User: The target is a bacterial stress-response A/B barrel domain-containing protein: MMKHIFIGKTYQGKTEAELSAVVDILRNLPTIFPWLKAFSVEKTLDWSETQAVVLIAEFDSREDWERYMHDPEHLALGEKIKDIIDLSCMSVVQTIA

The starting nanobody, numbered sequentially along its chain, is: QLQLVESGGGLVQPGGSLRLSCEASGFISDINLDGWYRQAPGKQRELVAFILGPGITNYADSVKGRFTISRDNAKNTVYLQMNSLRPEDTAIYYCAKKFLGPVEGLPLNEDYWGKGTPVTVSS

Model: The structures and effects described here are computed with a structural model, so they are plausible but unconfirmed by measurement.

User: What does P102F do in the binder's CDR3?

Model: P102 rests against target R62, W65 and Q94, with a backbone hydrogen bond to R62. Predicted affinity is about the same with phenylalanine, so the starting design remains the current lead. F102 loses the packing but hydrogen-bonds through its backbone to both R62 and Q94, which may compensate.

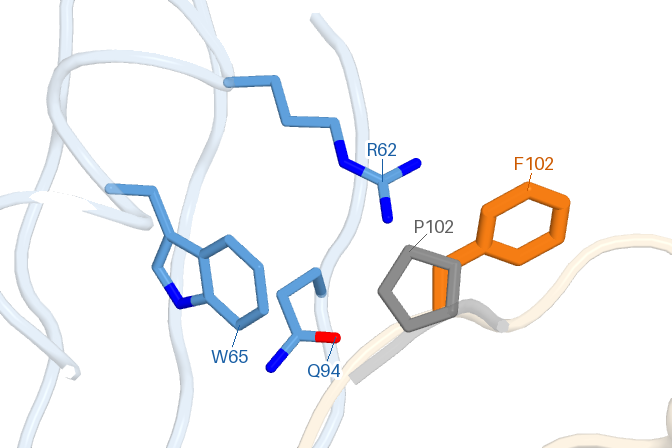
P102F is shown with the old side chain in gray, the new in orange, and target R62, W65 and Q94 in blue. In every panel, a dashed line is a polar contact in that particular model; the text counts only contacts that most of the models share.

User: What about N58H in CDR2?

Model: N58 hydrogen-bonds to target Y11. The mutation leaves predicted affinity essentially unchanged and is not kept. Histidine preserves the bond and also leans against Y11, so it seems to fill much the same role.

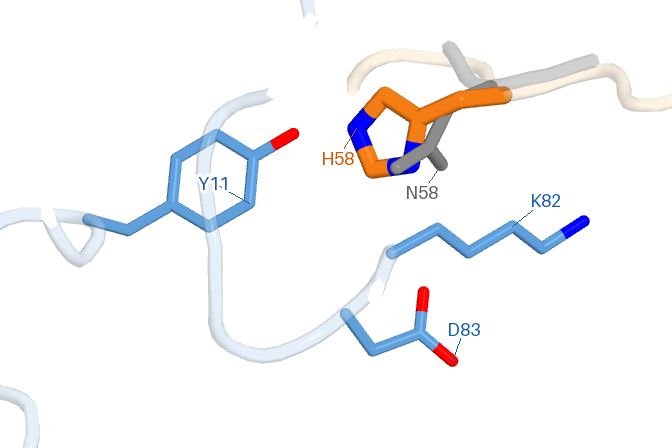
N58H appears beside target Y11, K82 and D83.

User: And D30T in CDR1?

Model: D30 forms a hydrogen bond with target H70. Predicted affinity holds level, and D30 stays. Threonine makes no lasting contact, and binder I31 also loses touch with H70, suggesting that this design depends little on that histidine.

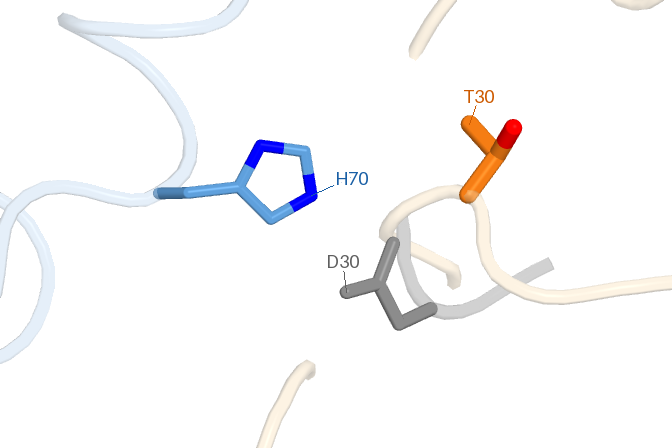
D30T is drawn with target H70.

User: What happens with I31L and G53Y together?

Model: Binder I31 lies against target W65, M69 and H70, while G53 in CDR2 has no stable partner. Predicted affinity is higher, and this variant becomes the current lead. L31 keeps the same neighbors, and Y53 reaches target H70 and L75. Elsewhere, binder L33 gains target L87, while binder L52 and L100 lose target M90 and V92, respectively. Better coverage of this largely hydrophobic, helical patch may help, but neither mutation can be credited alone.

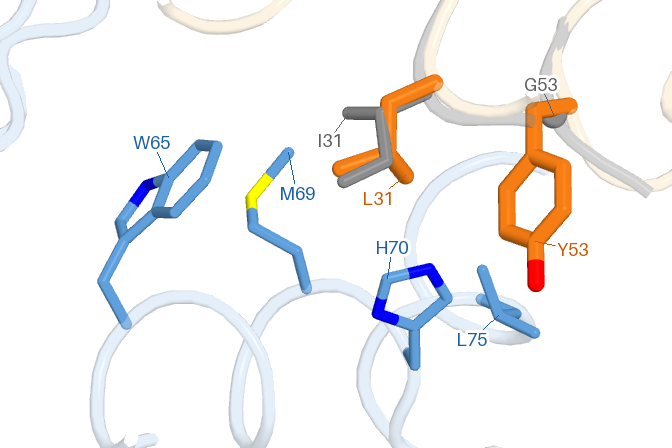
I31L and G53Y appear with target W65, M69, H70 and L75.

User: How does L33Y with P102D fare?

Model: L33 in CDR1 touches target L87 and S88. P102 now sits against target M2, W65 and Q94, still bonded to R62. There is no clear change in predicted affinity, so neither mutation is kept. Y33 holds only S88, and D102 makes only backbone hydrogen bonds, to R62 and Q94. Binder L52 picks up target L87 and M90, perhaps offsetting contacts lost here and elsewhere.

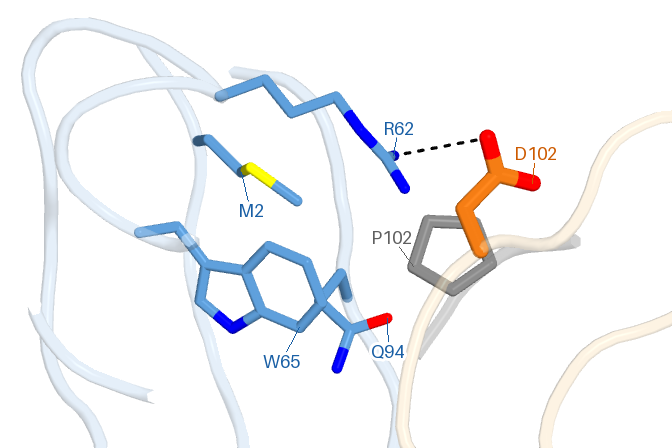
P102D is shown with target M2, R62, W65 and Q94.

User: What does L108N do in CDR3?

Model: L108 only grazes target Q94. With asparagine, predicted affinity is similar, and the current lead stands. N108 finds no steady partner, consistent with a peripheral position where a hydrophobic side chain adds little.

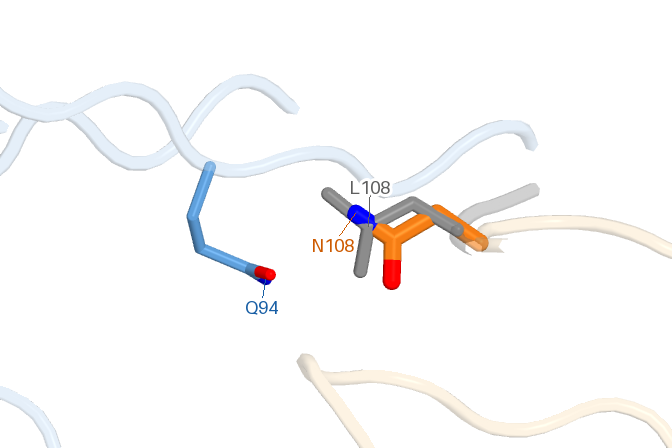
L108N is drawn beside target Q94.

User: What about P102E?

Model: The proline contacts target M2, W65 and Q94 and bonds to R62. Predicted affinity hardly moves, so P102 stays. Glutamate merely brushes R62 and Q94, and binder Y53 loses target L75. However, binder L100 and N109 gain target V92 and S91, respectively, so CDR3 may compensate by shifting its contacts.

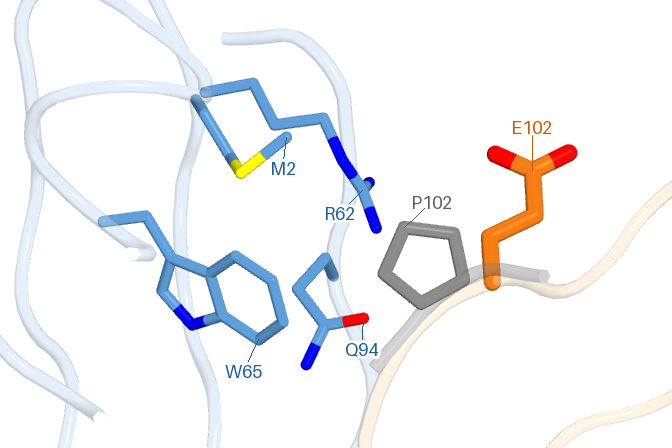
P102E appears with target M2, R62, W65 and Q94.

User: And L33F?

Model: L33 lies on the target loop at L87 and S88. This variant roughly matches the current lead in predicted affinity and is set aside. Like tyrosine, phenylalanine keeps only S88, while binder L52 gains target L87 and M90. That may balance several losses, including the hydrogen bond from binder N58 to the backbone of target K82.

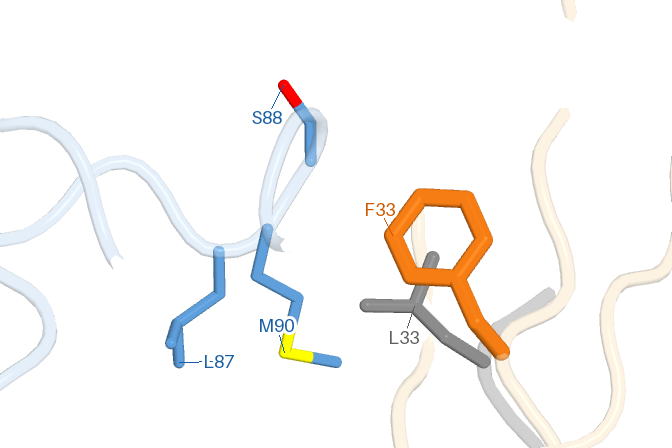
L33F is shown beside target L87, S88 and M90.

User: What comes of N109T in CDR3?

Model: N109 rests on target V93. Predicted affinity stays about level, and N109 is retained. Threonine gives up the contact without replacing it, which suggests that it contributes little.

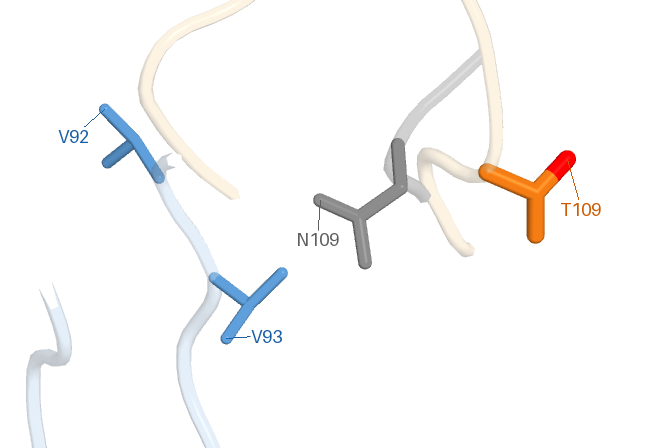
N109T is drawn with target V92 and V93.

User: How about Y53Q?

Model: Y53 lies against target H70 and L75. Glutamine gives much the same predicted affinity and is not adopted. It keeps only L75, which binder P54 loses, while binder L100 regains target V92. The aromatic ring appears dispensable.

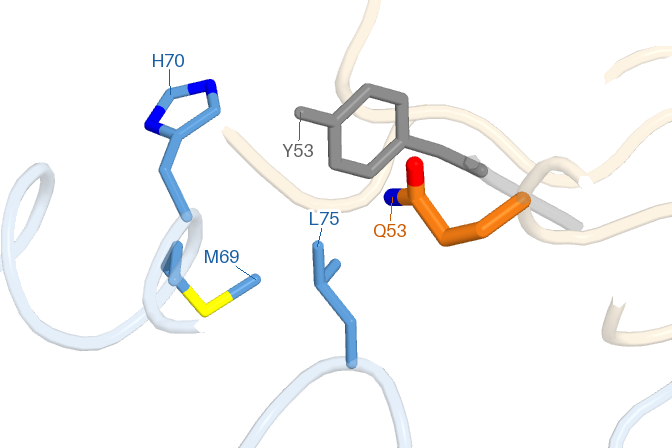
Y53Q appears beside target M69, H70 and L75.

User: What does L100Y do in CDR3?

Model: L100 nestles against target M69 and M90, with a backbone hydrogen bond to Q94. Predicted affinity is lower, so leucine stays. Y100 keeps M90 and the bond but exchanges M69 for V92, while binder L33, L47 and P102 lose target L87, S88 and Q94, respectively. The larger, more polar ring probably fits poorly by the methionines and unsettles the surrounding packing.

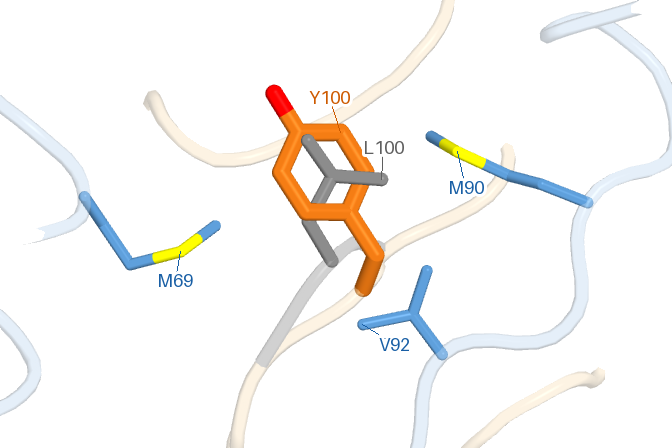
L100Y is shown with target M69, M90 and V92.

User: And Y53A?

Model: This removes the ring that meets target H70 and L75. Predicted affinity is practically unchanged, and the current lead keeps Y53. Alanine has no lasting contact, and binder P54 loses L75. The earlier paired gain may therefore come from I31L or from simply replacing a flexible glycine.

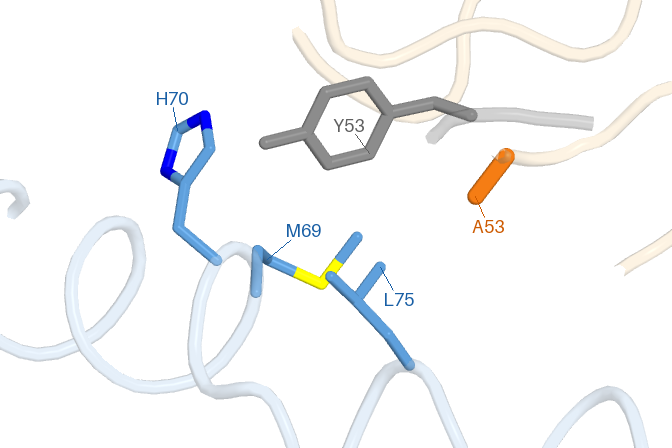
Y53A is drawn beside target M69, H70 and L75.

User: What happens with I56V in CDR2?

Model: I56 sits against a target helix at G78 and E79. Valine gives higher predicted affinity and joins the current lead. It touches the same residues, while binder P102 loses target Q94, so the contacts do not explain the gain. A shorter branched side chain may simply fit more comfortably against the helix.

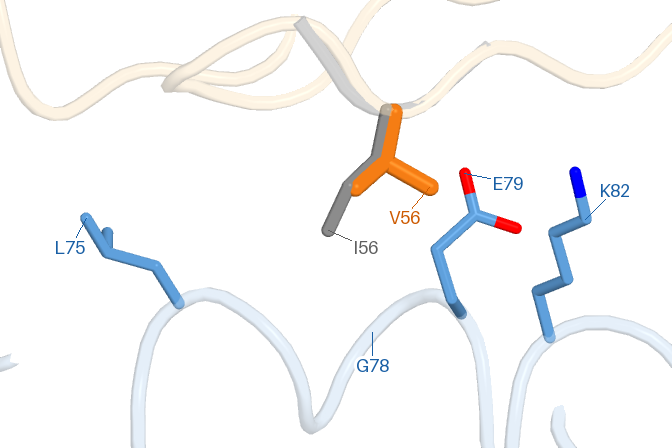
I56V appears with target L75, G78, E79 and K82.

User: What about G101D in CDR3?

Model: G101 lightly brushes target W65 and Q94. This variant has lower predicted affinity and is dropped. D101 presses against W65, and binder L52 gains target M90. Despite the added contacts, stripping water from a carboxylate beside tryptophan may be costly, or the loop may need glycine's flexibility.

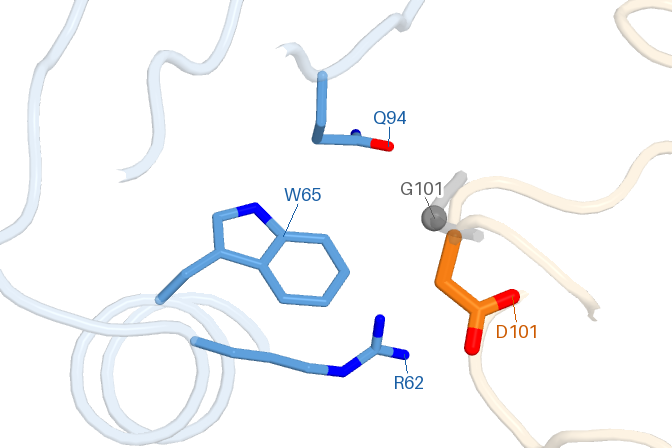
G101D is shown beside target R62, W65 and Q94.

User: How does D30T fare in the current lead?

Model: D30 still hydrogen-bonds to target H70. This time predicted affinity is lower, so aspartate remains. Threonine only skims H70, and binder Y53 loses its contact there too. The mutation was neutral in the starting design, so the bond's value seems to depend on the residues around it.

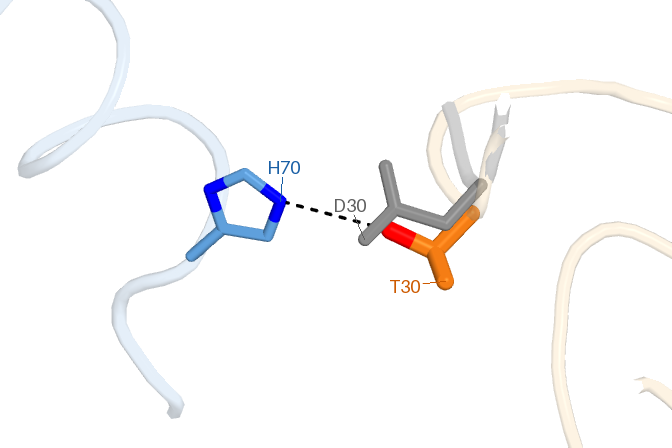
D30T appears next to target H70.

User: What do L31T and L33W do together?

Model: L31 contacts target W65, M69 and H70, while L33 now spans target L87, S88 and M90. Predicted affinity comes out lower, and both leucines stay. T31 retains only H70. W33 touches S88 and hydrogen-bonds to the L87 backbone, while binder N58 loses its bond to target K82. Reduced hydrophobic packing is a likely cause, though either mutation could be responsible.

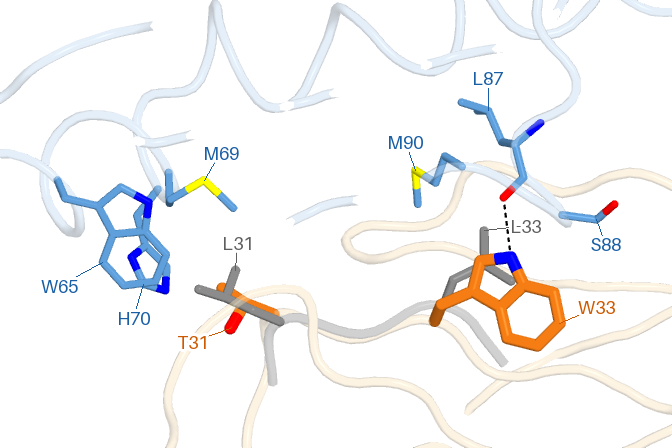
L31T and L33W are drawn with target W65, M69, H70, L87, S88 and M90.

User: And L33M with L108V?

Model: L33 meets target L87, S88 and M90, whereas L108 scarcely reaches target Q94. The pair gives lower predicted affinity and is not carried forward. M33 keeps only S88, and V108 has no stable contact. Unlike in the L33F and L33Y variants, binder L52 gains nothing in return, which may explain the difference, although an effect of L108V cannot be excluded.

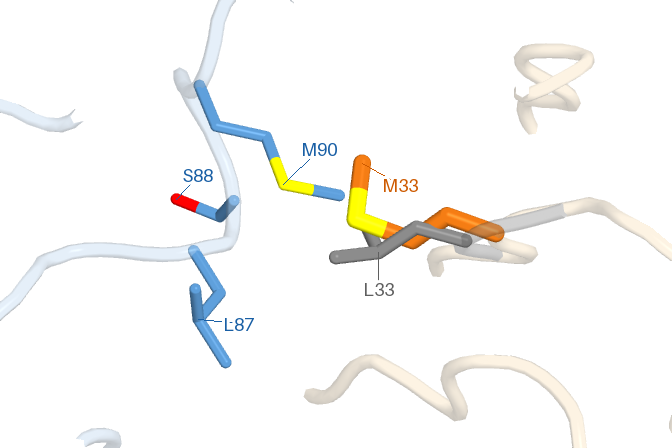
L33M is shown with target L87, S88 and M90.

User: What does G55N do in CDR2?

Model: G55 has no steady contact with the target. With asparagine, predicted affinity is higher, making this variant the current lead. N55 has no regular target partner either, but binder L100 regains target M69. The effect is presumably indirect, perhaps through the shape of CDR2.

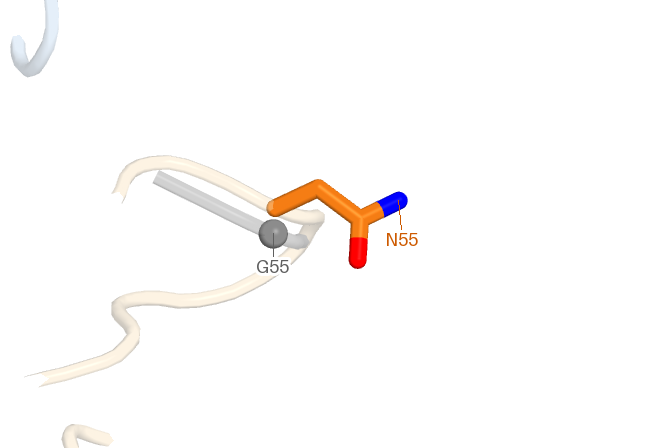
G55N is shown with no target residue near enough to draw.

User: What about L31G?

Model: L31 lies against target W65, M69 and H70. Predicted affinity is lower without its side chain, so leucine is kept. Glycine holds none of those contacts, binder D30 loses both its bond and its packing with H70, and binder L33 loses target M90. L31 likely anchors this stretch of CDR1.

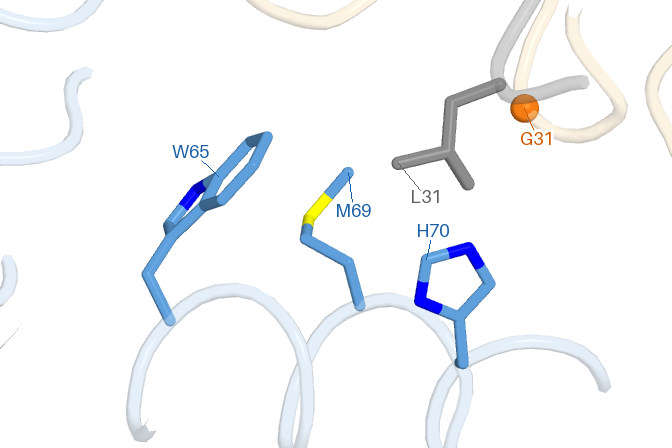
L31G appears beside target W65, M69 and H70.

User: Which design is best overall?

Model: The best carries I31L, G53Y, G55N and I56V. Its predicted affinity is far higher than the starting design's, and its interface is modelled with confidence. Its sequence is: QLQLVESGGGLVQPGGSLRLSCEASGFISDLNLDGWYRQAPGKQRELVAFILYPNVTNYADSVKGRFTISRDNAKNTVYLQMNSLRPEDTAIYYCAKKFLGPVEGLPLNEDYWGKGTPVTVSS

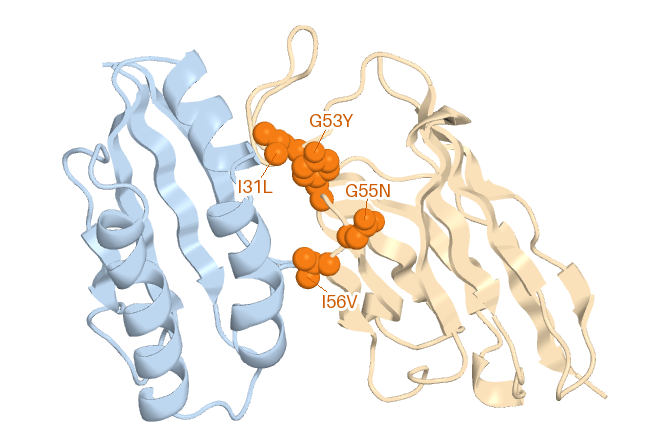
The final complex shows the target in pale blue and the binder in pale orange, with side chains that differ from the start as orange spheres.

User: What does this target want from a binder?

Model: The predictions favor medium-sized aliphatic side chains on its hydrophobic patches: binder L31 against target W65, M69 and H70, and binder L100 against target M69, M90 and V92. Binder L33 covers target L87, S88 and M90, although phenylalanine is tolerated there, and binder L47 and F50 rest on the same loop. In CDR2, valine is preferred to isoleucine at 56, facing target G78, and asparagine to glycine at 55.

Modelled hydrogen bonds surround this packing. Binder D30 pairs with target H70, binder T57 and N58 with target K82, and binder K98, L100 and P102 with target M90, Q94 and R62, respectively. Binder positions 53, 58, 102, 108 and 109 accept the single mutations tried with little predicted change.

The predictions argue against removing the binder's side chain at 31, or placing tyrosine at 100, aspartate at 101 or, in the improved interface, threonine at 30. They also disfavor L31T with L33W, and L33M with L108V.